Designing a nanobody against a bacterial DUF2171 protein

How does a binder grip a surface rich in lysine, aspartate and small polar residues? Such groups are already well served by water, so covering them has a cost that hydrogen bonds and close packing must repay. This is the problem posed by a site made largely of loops on a bacterial DUF2171 domain-containing protein.

The target sequence, which may be one domain of the protein: MPDTSQIKEHMDVISSDKKTVGKVDHLEGADKIKLTKQSSPDGDHHHFIPVAWIDHVDQHVHLTKSGADITAHWEHEGRK

The starting nanobody: EVQLVESGGGLVQAGGSLRLSCVASGIPLDDWWNAWYRQPPGNERDWVATIVYSTLYYADSVKGRFTVSRDNAKNTLYLQMNSLEPEDTATYYCWDQNNKIWGQGTLVTVSS

All structures and binding outcomes here are computer predictions, not measurements. Numbering runs sequentially along each chain rather than following an antibody scheme.

At the start, the binder's first recognition loop, CDR1, lays W32 against target K19, T20, V21, G67 and T71, and W33 against target S39, S40 and P41. CDR2 gathers around target P41 and A68, while CDR3 hydrogen-bonds to target T20 and V21. Each round alters the current lead, the best design so far.

Q: What does N98Q, which lengthens a CDR3 amide by one carbon, do?

A: Predicted affinity increases, and the substitution is kept. N98 hydrogen-bonds only to target T20. Q98 still bonds to T20, but also reaches the backbone of target K18 and rests against K19. The extra reach probably accounts for the gain.

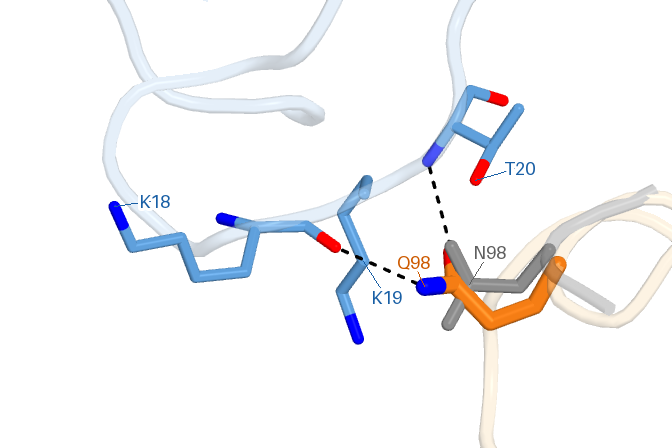
N98Q, with the old side chain in gray, the new one in orange, and target K18, K19 and T20 in blue. The close-ups each come from a single predicted structure, whose polar contacts are dashed; the text follows the consensus of the predictions, so the two can differ.

Q: How does K100L, exchanging a CDR3 charge for a hydrocarbon, fare?

A: It is predicted to stabilize the complex and joins Q98 in the current lead. K100 forms a salt bridge with target D12 but sits near the positive charge of target K23. Leucine gives up both and packs against target T20, while binder W95 gains contact with target Q38. Packing and relief from repulsion seem to outweigh the lost bridge.

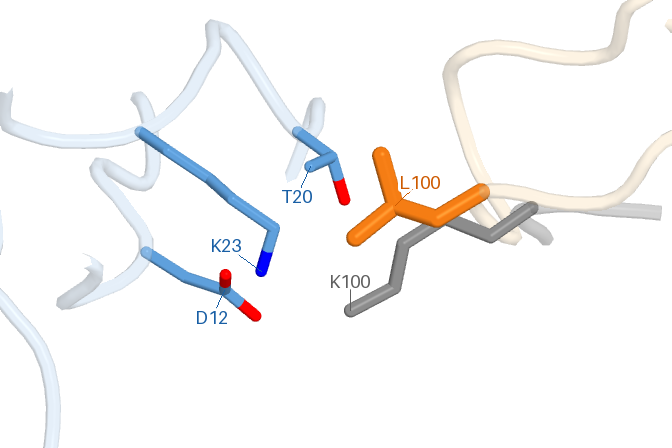
K100L beside target D12, T20 and K23.

Q: What follows from W95Q, at the base of CDR3?

A: Predicted affinity decreases sharply. Tryptophan lies against target Q38, whereas glutamine finds no lasting partner, and binder Y53 loses target G67. The broad ring likely offers a surface that a flexible amide cannot.

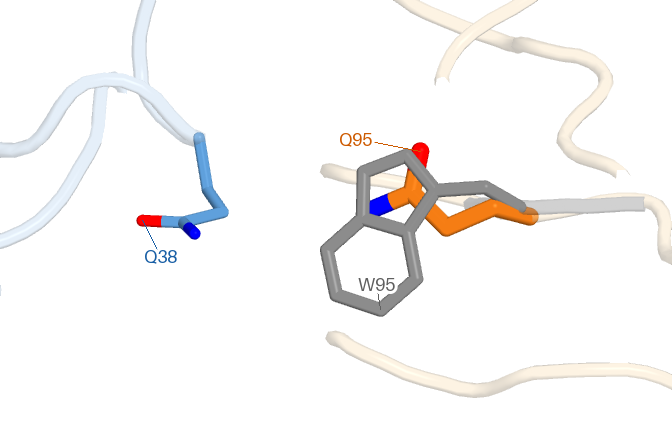
W95Q beside target Q38.

Q: What if L100Q places a neutral polar group in CDR3?

A: The predicted effect is strongly negative. Leucine's packing on target T20 disappears with no steady replacement, and binder W32, W47 and Y57 also lose packing. New hydrogen bonds from binder W47 and Q97 to the target backbone apparently cannot compensate.

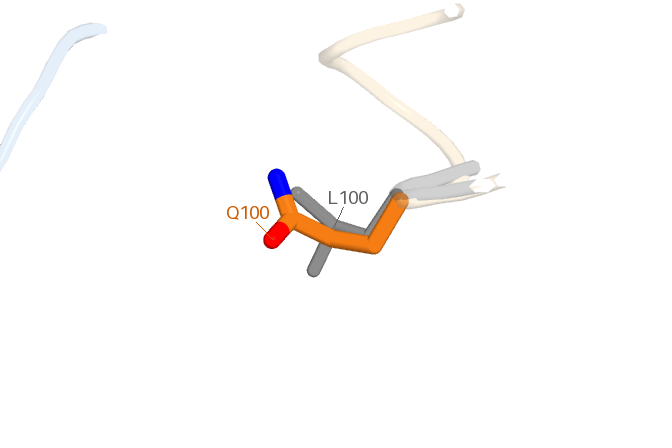
L100Q, with the old binder laid onto the new pose and no target residue near enough to draw.

Q: How does CDR3 respond to the aromatic ring of Q97Y?

A: The substitution is predicted to destabilize the complex greatly. Q97 hydrogen-bonds to the backbone of target V21. Tyrosine may be too bulky here, but the variant cannot be placed reliably, so the cause is uncertain.

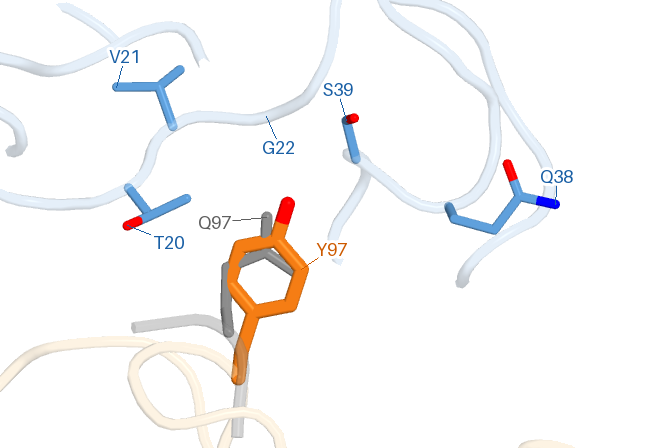
Q97Y near target T20, V21, G22, Q38 and S39.

Q: What about L100T, a shorter, branched side chain with a hydroxyl?

A: Predicted affinity decreases steeply. Threonine does not hold leucine's contact with target T20. Binder Q97 gains a hydrogen bond to T20, but W32 loses both its bond and its packing there, and binder W33 loses target W74. Leucine may help seat the neighboring loop too.

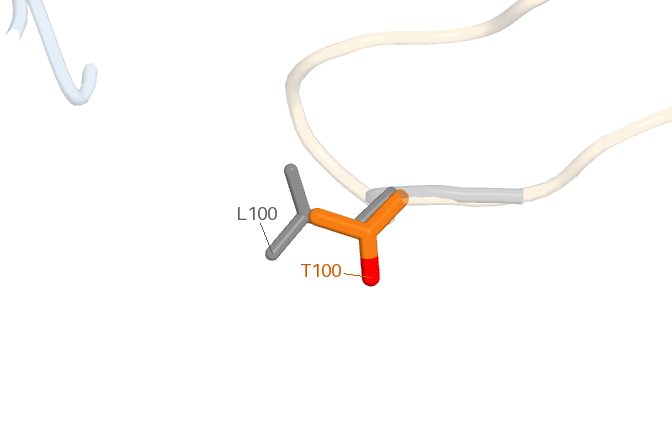
L100T, with the old binder overlaid on the new pose and no target residue within drawing range.

Q: What happens when D30N in CDR1 is paired with Y57I in CDR2?

A: The predicted effect is negative. Neutral N30 only grazes target K19, where aspartate makes a salt bridge. I57 just brushes target P41, where tyrosine covers P41 and D42. Either loss could be responsible.

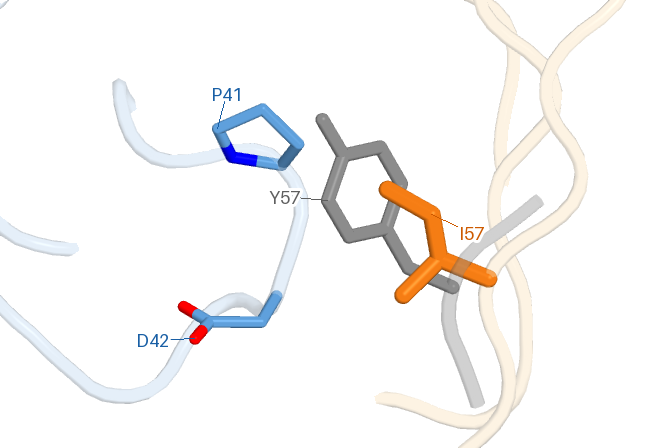
Y57I beside target P41 and D42.

Q: What does Y53L, an aliphatic replacement for a CDR2 ring, change?

A: Predicted affinity is essentially unchanged, and the current lead keeps tyrosine. Y53 packs against target G67 and A68 in a helix and hydrogen-bonds to the A68 backbone. Leucine retains only the A68 packing, suggesting that the bond is dispensable.

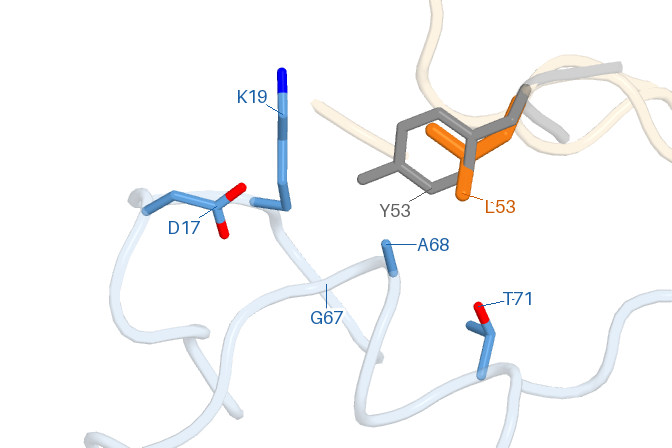
Y53L among target D17, K19, G67, A68 and T71.

Q: How do W32G and W33D act together in CDR1?

A: They are predicted to destabilize the complex severely. The two rings cover much of the site, from target K19 and T20 to P41, T71 and W74, and without them no dependable binding arrangement emerges. Lost packing is the likely cause, though the two substitutions cannot be judged separately.

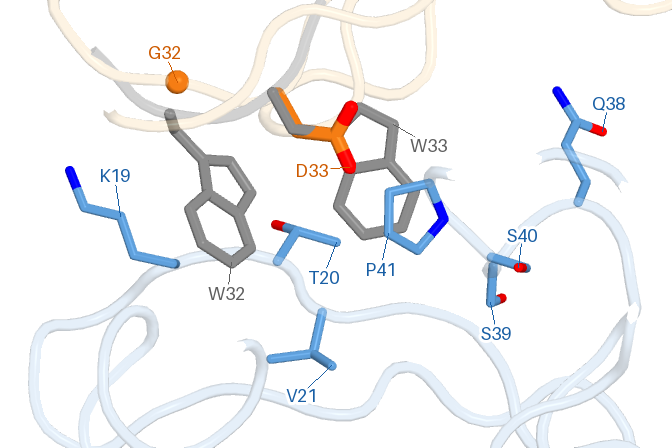
W32G and W33D laid onto the earlier pose, near target K19 to V21 and Q38 to P41.

Q: What comes of Q98S, a small hydroxyl side chain in CDR3?

A: There is a large decrease in predicted affinity. Glutamine engages target K18, K19 and T20, while serine holds none of them steadily, and binder W95 loses target Q38. Polarity without reach appears insufficient.

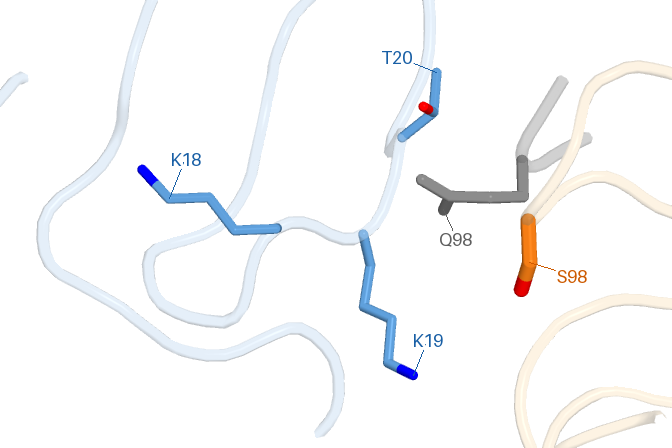
Q98S beside target K18, K19 and T20.

Q: How does W95L, which keeps this CDR3 position hydrophobic, perform?

A: Its predicted effect is negative. Leucine scarcely reaches target Q38, tryptophan's packing partner. Binder Y53 loses target G67, although binder W47 gains a bond to the target P41 backbone. The penalty is milder than with glutamine, so both size and hydrophobicity probably matter.

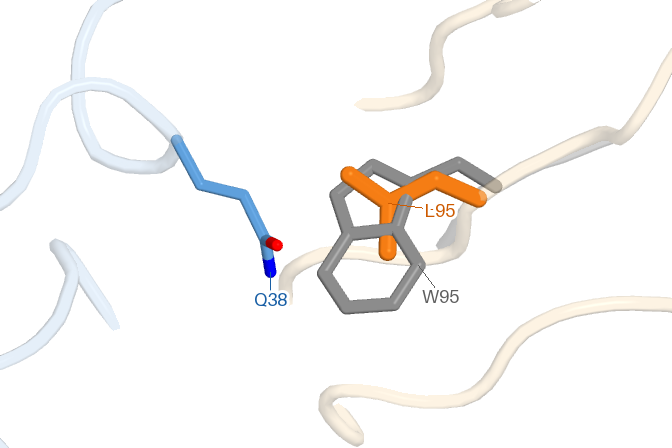
W95L beside target Q38.

Q: What results from combining V52K in CDR2 with Q98I in CDR3?

A: Predicted affinity decreases greatly. Lysine brings a long, charged chain where valine lightly meets target P41 and T71, and isoleucine lacks the amide that glutamine offers target K18 and T20. Either could hurt, but the modelled placement is too uncertain to tell.

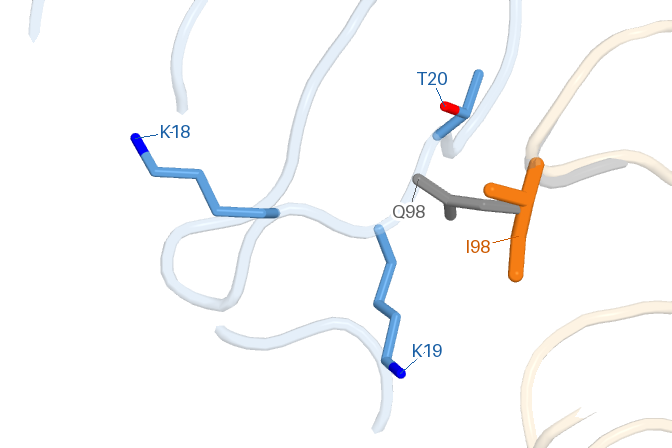
Q98I laid onto the earlier pose, beside target K18, K19 and T20.

Q: What does the small amide of Y53N do in CDR2?

A: It is predicted to destabilize the complex. Tyrosine's packing and hydrogen bond give way to glancing contact with target A68 and T71. Asparagine may be too short and polar to lie against the helix.

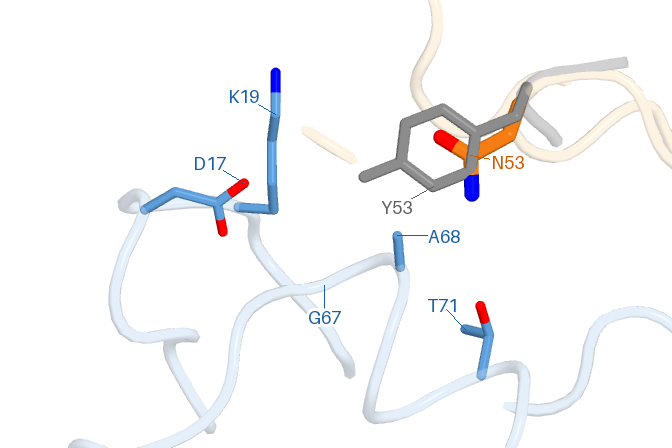
Y53N among target D17, K19, G67, A68 and T71.

Q: And Y53W, a larger ring in the same place?

A: The predicted effect is strongly negative. Tryptophan packs on target A68 but loses G67 and the hydrogen bond. Leucine does the same without penalty, so the contacts do not explain this result, though bulk might.

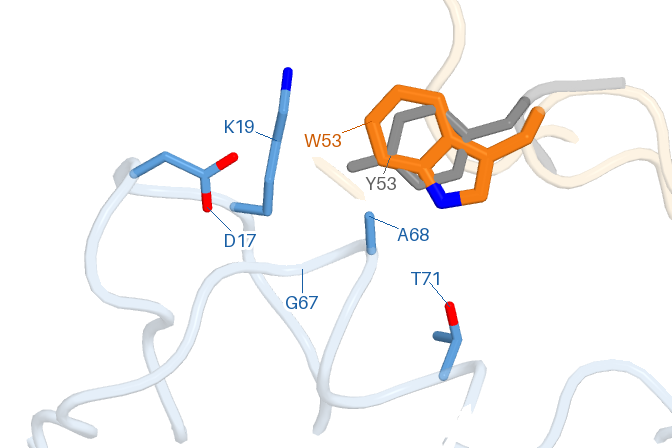
Y53W among target D17, K19, G67, A68 and T71.

Q: How does L100W, a larger hydrophobic residue in CDR3, compare?

A: Predicted affinity decreases. Tryptophan keeps leucine's contact with target T20 and adds G22, K23 and Q38, so wider contact is no guarantee of a gain. Perhaps the ring covers polar groups without satisfying them.

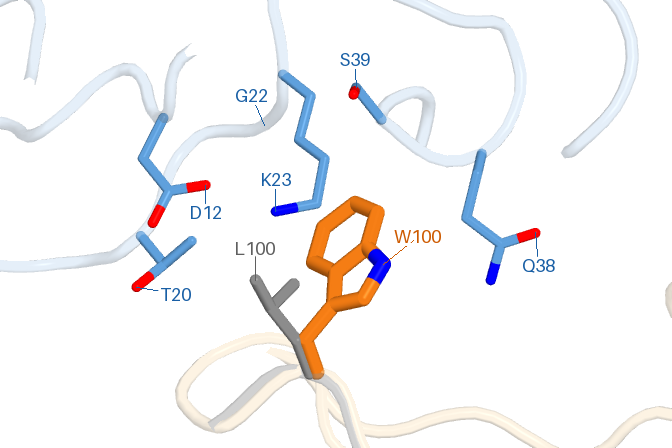
L100W near target D12, T20, G22, K23, Q38 and S39.

Q: What happens with Y53V, a compact hydrocarbon in CDR2?

A: The predicted effect is negative. Valine gives up tyrosine's hold on the helix and only skims target A68, suggesting that it lacks leucine's reach. Binder W47 and Y57 lose packing on target G43 and D42, respectively, although W47 gains a bond to the target P41 backbone.

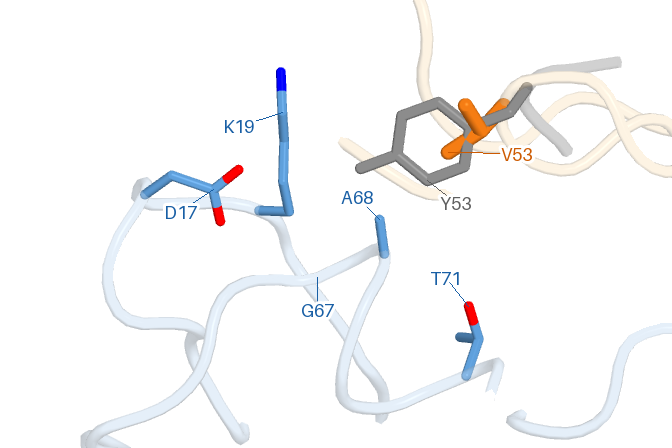
Y53V among target D17, K19, G67, A68 and T71.

Q: What do two histidines, N34H in CDR1 and Q97H in CDR3, bring?

A: Together they are predicted to stabilize the complex, and both are kept. H97 preserves glutamine's hydrogen bond to the target V21 backbone, while position 34 has no steady target contact before or after. Binder D30 loses its bridge to target K19, W32 its packing on target V21, and Y53 its packing on target G67. These contacts do not explain the gain, and neither histidine can take sole credit.

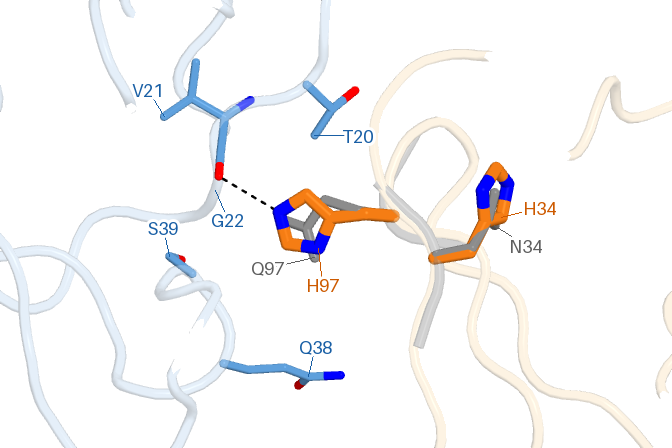
N34H and Q97H, with target T20, V21, G22, Q38 and S39.

The best design overall carries N34H, Q97H, N98Q and K100L: EVQLVESGGGLVQAGGSLRLSCVASGIPLDDWWHAWYRQPPGNERDWVATIVYSTLYYADSVKGRFTVSRDNAKNTLYLQMNSLEPEDTATYYCWDHQNLIWGQGTLVTVSS

Its predicted affinity is far higher than that of the starting nanobody, with moderate confidence in the modelled interface.

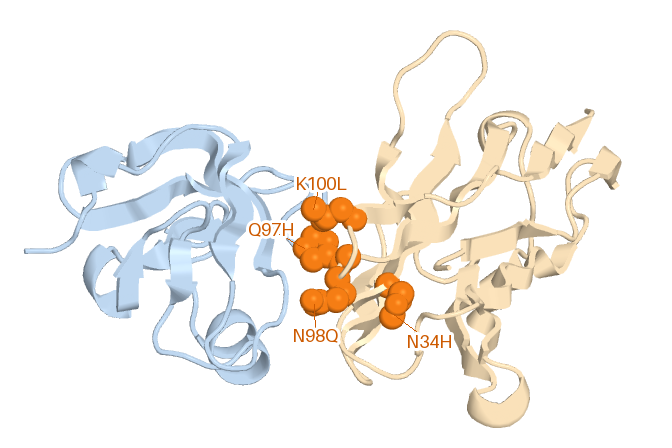
The whole final complex, with the target in pale blue, the binder in pale orange, and side chains that differ from the start as orange spheres.

What, then, does this target want? The predictions favor broad rings alongside hydrogen bonds to the target backbone. Binder W32 and W33 span the site, and W95 covers target Q38. Binder W47, T50, V52 and Y57 surround target P41, and D31 now pairs with target K19, though none of these five is tested alone. In CDR3, the predictions favor glutamine's long amide at 98, leucine's medium-sized hydrocarbon at 100, and histidine at 97 when accompanied by H34 in CDR1. Binder position 53 accepts tyrosine or leucine, although it has no steady contact in the final model.

The predictions argue against shrinking W95 or the CDR1 tryptophan pair, shortening Q98, placing tyrosine at 97, or using short side chains at 53. At both 53 and 100, they also disfavor amides and tryptophan, and at 100 lysine and threonine as well.